# Substitutions in a minibinder against a GCN5-related N-acetyltransferase

A helical tyrosine, flanked by hydrophobic side chains on one side and charged ones on the other, marked the site studied on this GCN5-related N-acetyltransferase from Hyphomicrobiales. All structures and binding outcomes described here were computed rather than measured, and these predictions still await experimental testing.

Target sequence: MWTGKGDQSVKTADGFSISDLRARPGFVGDVADRVWNAWWRSKGVPLEYITGRVQENLVSTGIPLAIVAHHGDRFLGTASLITSDMDERPQYSPWVAAVWVEPECRGEGVGSALVAAAAQAAIGQGIEIVYLCASPANSPFYERMGWRRVETGVGNLNIFSLPSTNGSAGR

Starting binder: GAEEFEKEIFAFDKEKLDIFMNSKSEEEVKEKLRKLLKKLEEFEKDFKEYEGKLTPEELASGKVVVIAYWAEFDVKFVRKQAQ

Here is the predicted structure of the unmutated complex.
């Protein structure tokens, strides 16, 4: 159970750890660099701005939060839990967003572990349903993880949800 | 109260992103950031006056701490980018 206090790392069978960025602030630079290159550099947004936004997560007590996948001090990937990822859909909150895995680590389960850990962090805060958006190309990945499609074609993206498990599922 | 300052910070964030994403040139970015800097300096002044009226317990509240971080960062960042 992800509770937001105490030991904030989750070890996997593959030998990497997932930690809250608040517990591992040494990864701020890696997170900012990768998020910037992936989504903001081409739009003219300076790296320093992105770094400052990542650093703001260190003072938050719940959402937003960022998590990192790592081996000791070696960065492998990141994901975030944020209030809104799509201005057009304010009714959906919170979101798993900004999922990045180092190219050399892809295909090894890091991405799915990050997404699962971010969703579990939300559940640990008492949130009943979490969202994400994905390209059509990436949609099968999330469907295989058990995310349900809730909308198709919003700005060339699909929207998925993951409800908190086992409440009224029946059986 | 602190909620009004938080609302202004979110508006400043949107304005900054719009300036970087939608301006036609580096020169236009700097011109717009210089105008924004004046607004941020007024915001920082107003927030410092507000802080001066708070108890130590209120100053340590999570919301006030986050606003203080944003005010300090934004003024420094925008001043640097507008040069």
């Amino acid at each position: 159970m992800w509770t937001g206090k105490g030991d904030q790392s989750v070890k996997t069978a593959d030998g990497f750890s997932i930690s809250d960025l608040r517990a591992r602030p040494g990864f701020v630079g890696d997170v900012a660099d990768r998020v910037w290159n992936a989504w903001w550099r081409s739009k003219g947004v300076p790296l320093e701005y992105i770094t400052g936004r990542v650093q703001e997560n260190l003072v938050s007590t719940g959402i937003p939060l960022a998590i990192v996948a790592h081996h000791g001090d070696r960065f492998l990937g990141t994901a975030s839990l944020i209030t809104s990822d799509m201005d057009e859909r304010p009714q959906y909150s919170p979101w798993v967003a900004a999922v990045w895995v180092e190219p050399e680590c892809r295909g090894e389960g890091v991405g799915s572990a990050l997404v699962a850990a971010a969703a579990q962090a939300a559940i640990g805060q008492g949130i009943e349903i979490v969202y994400l958006c994905a390209s059509p190309a990436n949609s099968p990945f999330y469907e295989r993880m058990g995310w349900r499609r809730v909308e198709t074609g919003v700005g060339n993206l699909n929207i998925f949800s993951l409800p908190s498990t086992n409440g009224s599922a029946g059986r | 109260g602190a909620e009004e300052f938080e609302k202004e910070i979110f508006a400043f964030d949107k304005e900054k992103l719009d300036i970087f994403m939608n301006s036609k040139s580096e020169e236009e970015v700097k011109e717009k950031l210089r105008k924004l800097l004046k607004k941020l300096e007024e915001f920082e002044k107003d927030f410092k006056e507000y802080e001066g009226k708070l108890t130590p317990e209120e100053l340590a509240s999570g919301k006030v701490v986050v606003i203080a971080y944003w005010a300090e960062f934004d003024v420094k960042f925008v001043r640097k980018q507008a040069q």

The binder met this tyrosine, target Y49, with helices 1 and 4. Target W40, V45 and P46 formed the neighboring hydrophobic patch, while E48, R53 and E56 supplied the charges. Each variant was built on and compared with the template, the best design up to that point.

## W70Y+F77Y

The helix 4 pair W70Y+F77Y ranked worse than the starting design. Binder W70 had only grazed target R53 and E56, whereas F77 had rested against P46, E48 and Y49. The variant could not be placed reliably, and the effects of the two tyrosines could not be separated.

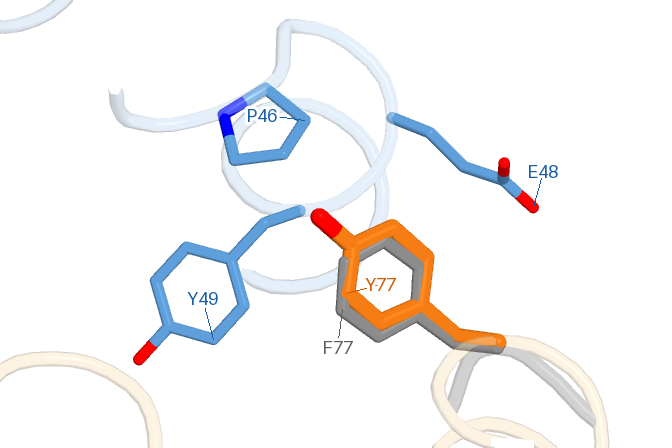
F77Y is overlaid on the earlier pose beside target P46, E48 and Y49, with the old side chain gray, the new one orange and target residues blue. The close-ups each come from a single predicted structure, whose polar contacts are dashed; a bond that most other predictions lack is treated as absent in the text.

## F77H

On its own, F77H was disfavored by the calculation. No dependable pose emerged, but histidine is smaller and more polar than phenylalanine and probably made a poorer cover for the rings of target P46 and Y49. The starting design remained the template.

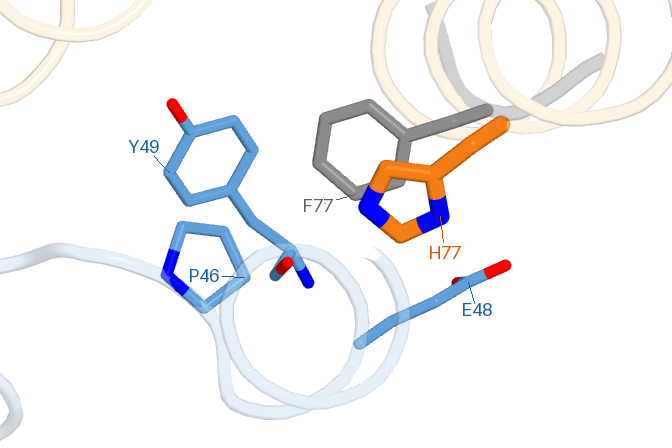
F77H is superimposed on the earlier pose near target P46, E48 and Y49.

## G62N

With G62N, the binder ranked far better. Its helix 4 glycine had made no stable contact, whereas the asparagine lay against T61 in a target loop, hydrogen bonding to S60 and T61 and to the backbone of T61 and I63. An amide can both donate and accept hydrogen bonds, which plausibly suited this loop. Although binder Y69 lost its hydrogen bond to target Q55, N62 was carried forward.

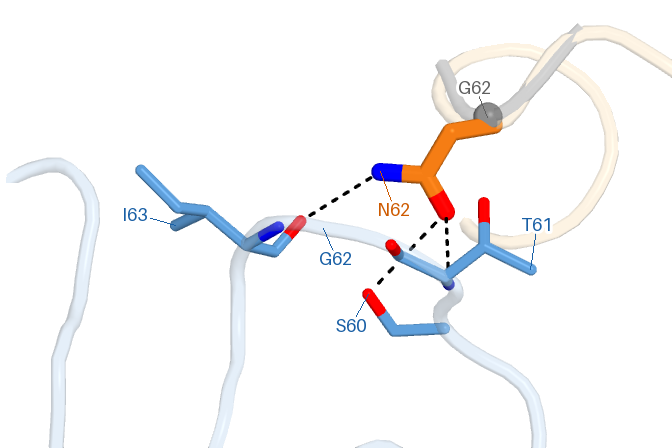
G62N faces target S60, T61, G62 and I63, with the old binder laid onto the new pose.

## E6M+F10L

E6M+F10L was strongly disfavored by the calculation. In helix 1 of the template, E6 had no lasting partner and F10 leaned on target T83. Without a trustworthy pose for the variant, these sparse contacts left the large drop unexplained.

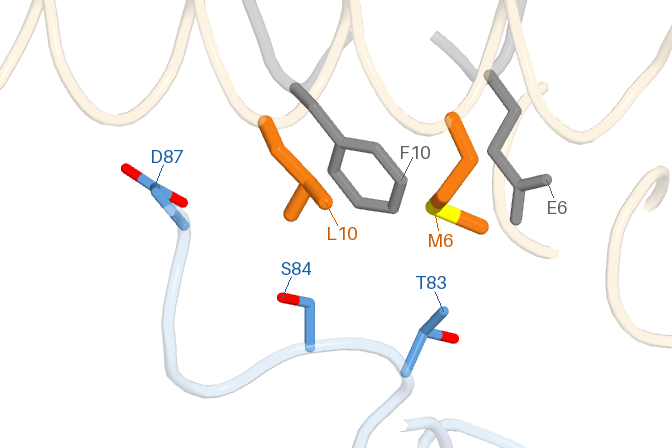
E6M+F10L is shown with target T83, S84 and D87.

## N62S+D74M

N62S+D74M ranked far worse than the template. Binder N62 had hydrogen bonded to the target loop, while D74, further along helix 4, only brushed target Y49 in this template. Serine may have been too short to reproduce the amide's bonds, but the pose was uncertain and methionine also removed a charge.

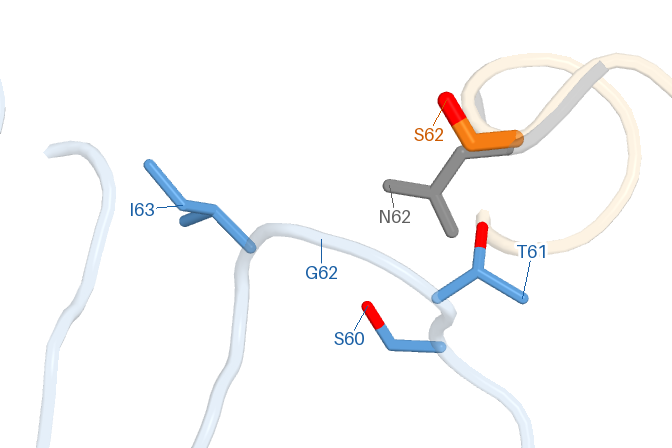
N62S is overlaid on the earlier pose beside target S60, T61, G62 and I63.

## D74M+F77M

Introducing two methionines, D74M+F77M, was heavily disfavored. The variant, which had no reliable placement, lacked both the acid at binder position 74 and the ring that had covered target P46, E48 and Y49. D74M was common to this variant and the preceding one, but its own share was never isolated.

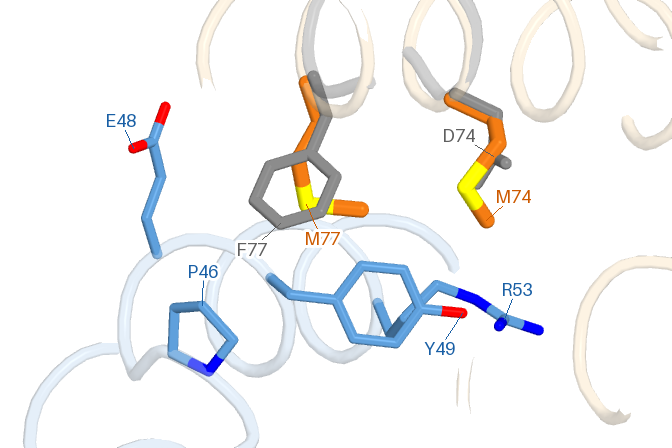
D74M+F77M is laid onto the earlier pose near target P46, E48, Y49 and R53.

## D13E

The helix 1 substitution D13E ranked far worse. The aspartate had formed a hydrogen bond to target Y49 and a salt bridge with R53. Glutamate keeps the charge but adds a methylene group, which may have misplaced the carboxylate in this template, although no credible pose was available to check this.

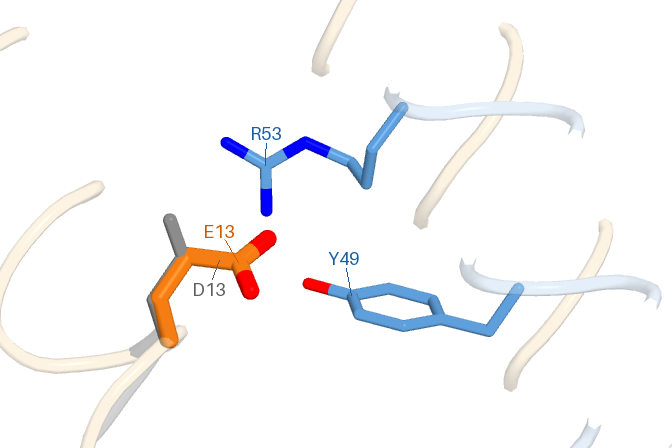
D13E is superimposed on the earlier pose with target Y49 and R53.

## W70K

W70K was favored by the calculation. Where tryptophan had scarcely reached target R53 and E56, lysine lay along E56 and formed a salt bridge with it, apparently outweighing its proximity to the like-charged R53.

Elsewhere, binder K14 gained a salt bridge with target D87, and Y69 recovered its hydrogen bond to Q55. Binder D13 lost its hydrogen bond to target Y49 and came near the like-charged E56, while binder V66 lost contact with E56. K70 joined N62 in the template.

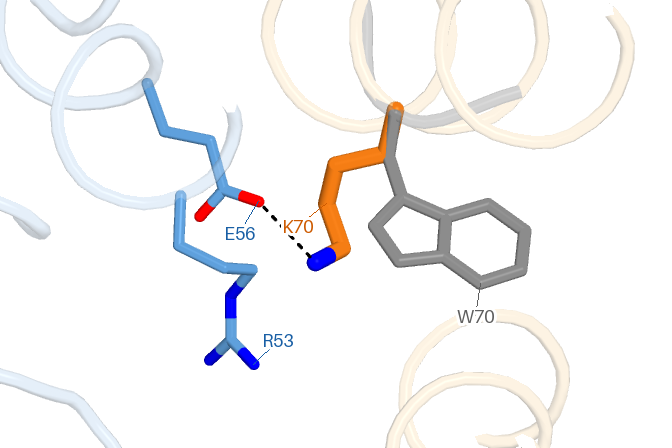
W70K appears beside target R53 and E56.

## F10L

F10L alone left the ranking essentially unchanged and was not retained. Neither side chain held a steady target contact in this comparison, although binder F77 picked up contact with target P46. The result cast suspicion on E6M in the earlier pair, but only tentatively, because the template had since changed.

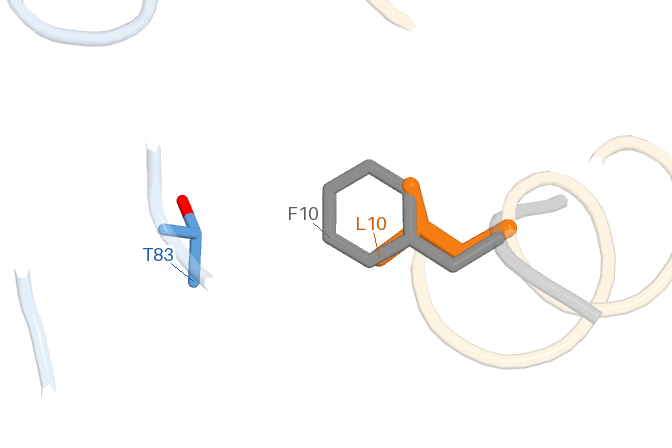
F10L is drawn with target T83.

## Y69G

Y69G produced a far worse ranking. The helix 4 tyrosine had stretched across target Q55, E56 and V59, hydrogen bonding to Q55 and the backbone of G52. Glycine offers no side chain to cover that surface and tends to loosen helices. Either effect could have contributed, and the variant's pose remained unresolved.

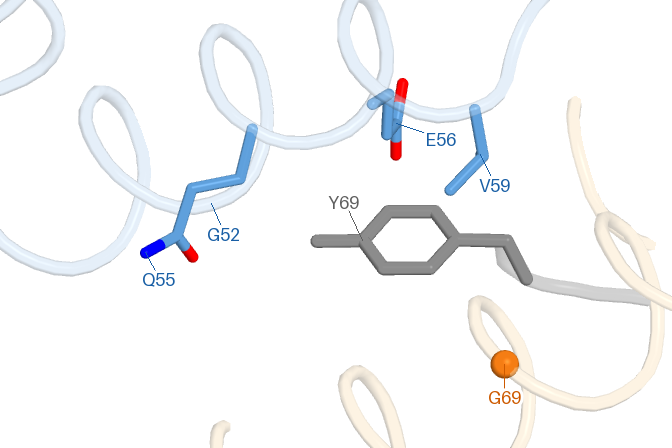
Y69G is shown with target G52, Q55, E56 and V59.

## D13E+K16I

Together, D13E+K16I ranked better. Binder E13 kept the salt bridge with target R53 and stayed near E56, while adding packing against R53 and a backbone hydrogen bond to Y49. I16 rested on target Y49, as lysine had. Binder D74 also gained a salt bridge with target R53, and F77 gained contact with P46.

Isoleucine may have offered the tyrosine a better nonpolar surface, but K16I was not tested alone. The contrast with the earlier D13E variant suggested that glutamate depended on its surroundings, which now included I16 and K70. Both substitutions entered the template.

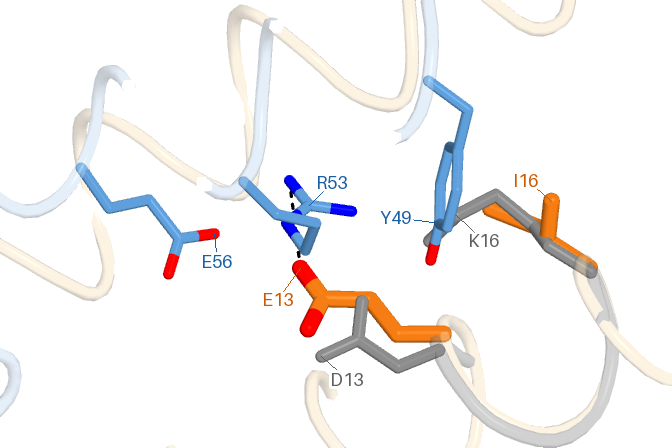
D13E+K16I is drawn beside target Y49, R53 and E56.

## I16M+L17Y

Between I16M+L17Y and the template, the calculation had no clear preference, and the template was kept. Binder M16 still met target Y49, and Y17 covered W40, V45 and Y49 as leucine had, suggesting room for different shapes along helix 1. Binder F73 gained contact with target R53, while E13 lost its packing there and its backbone hydrogen bond to Y49.

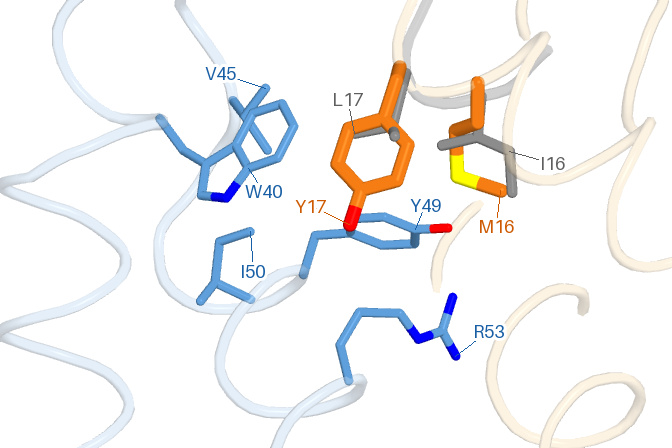
I16M+L17Y is shown among target W40, V45, Y49, I50 and R53.

## F20Q

F20Q was strongly disfavored. The helix 1 phenylalanine had covered target V45 and P46, whereas glutamine reached only P46. Binder N62 gained a hydrogen bond to the backbone of target G62, and E13 lost the same contacts as in the preceding variant. Since those losses had been tolerated there, a polar amide facing the hydrophobic patch was the likelier cause.

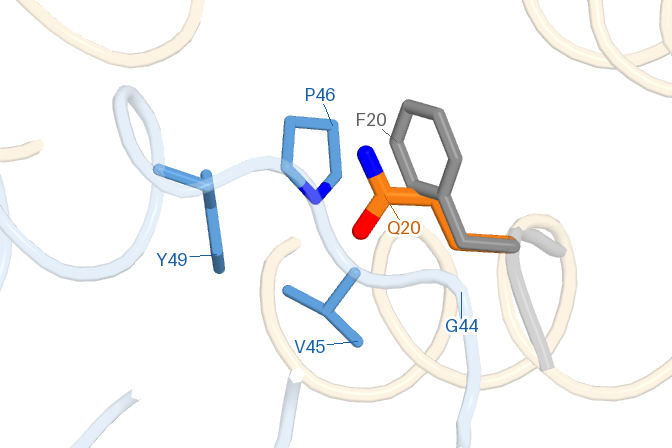
F20Q appears with target G44, V45, P46 and Y49.

## Y69I

The Y69I variant ranked about level with the template and was not adopted. Isoleucine gave up the hydrogen bonds to target G52 and Q55 but still lay against E56 and V59. Set beside Y69G, this implied that nonpolar bulk or support for the helix mattered more than the hydroxyl group.

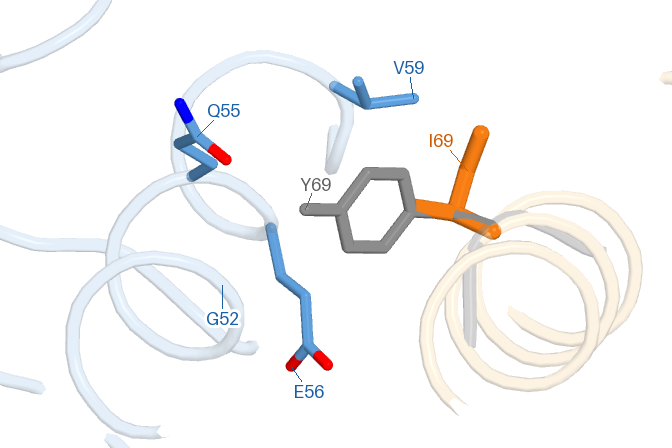
Y69I is drawn near target G52, Q55, E56 and V59.

## L17N

L17N was neither clearly favored nor disfavored, and leucine stayed. It had nestled against target W40, V45 and Y49, whereas asparagine only skimmed W40 and Y49. The contacts did not explain why losing this packing cost so little.

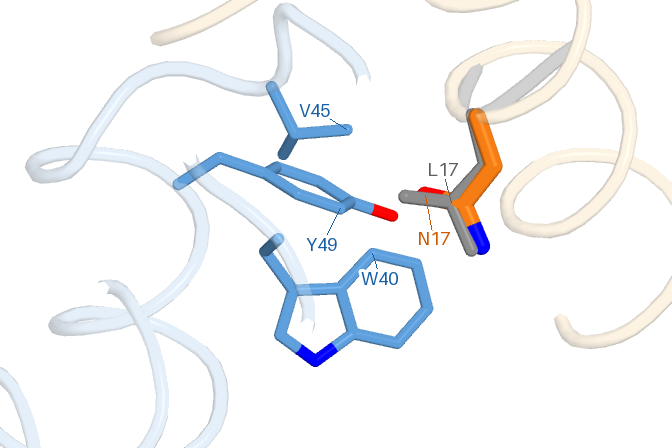
L17N is shown beside target W40, V45 and Y49.

## D13E+K16I+G62N+W70K

The best design overall carried D13E+K16I+G62N+W70K. It ranked far better than the start, and its interface was predicted with confidence.

Final binder: GAEEFEKEIFAFEKEILDIFMNSKSEEEVKEKLRKLLKKLEEFEKDFKEYEGKLTPEELASNKVVVIAYKAEFDVKFVRKQAQ

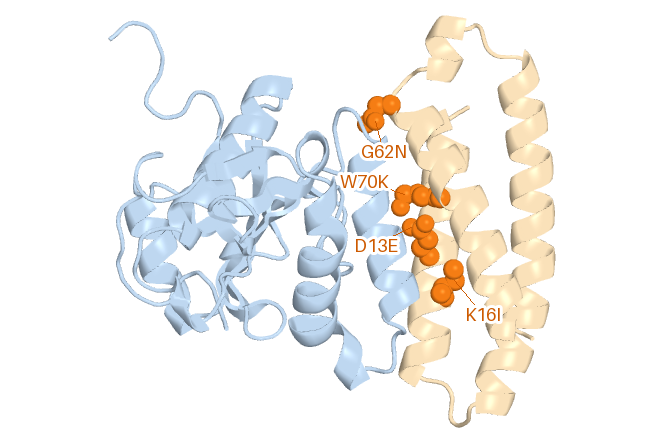
The final complex is shown with the target pale blue, the binder pale orange and the side chains that differ from the start as orange spheres.

Against this target, the predictions favored a binder that matched three neighboring surfaces. The target loop from S60 to I63 suited a hydrogen-bonding asparagine at binder position 62, the source of the largest gain. The hydrophobic patch around target V45, P46 and Y49 suited phenylalanines at positions 20 and 77. The charged surface suited lysine at 70 opposite target E56, with acids at 13 and 74 facing R53, and a bulky tyrosine or isoleucine at 69 covering E56 and V59. Salt bridges from binder K14 and K80 to target D87 and E48 also appeared in the model but were not probed.

The calculation disfavored glutamine at 20, histidine at 77 and glycine at 69, as well as both pairs containing D74M. Binder position 17 tolerated varied side chains, whereas glutamate at 13 was favored only in the company of I16 and K70.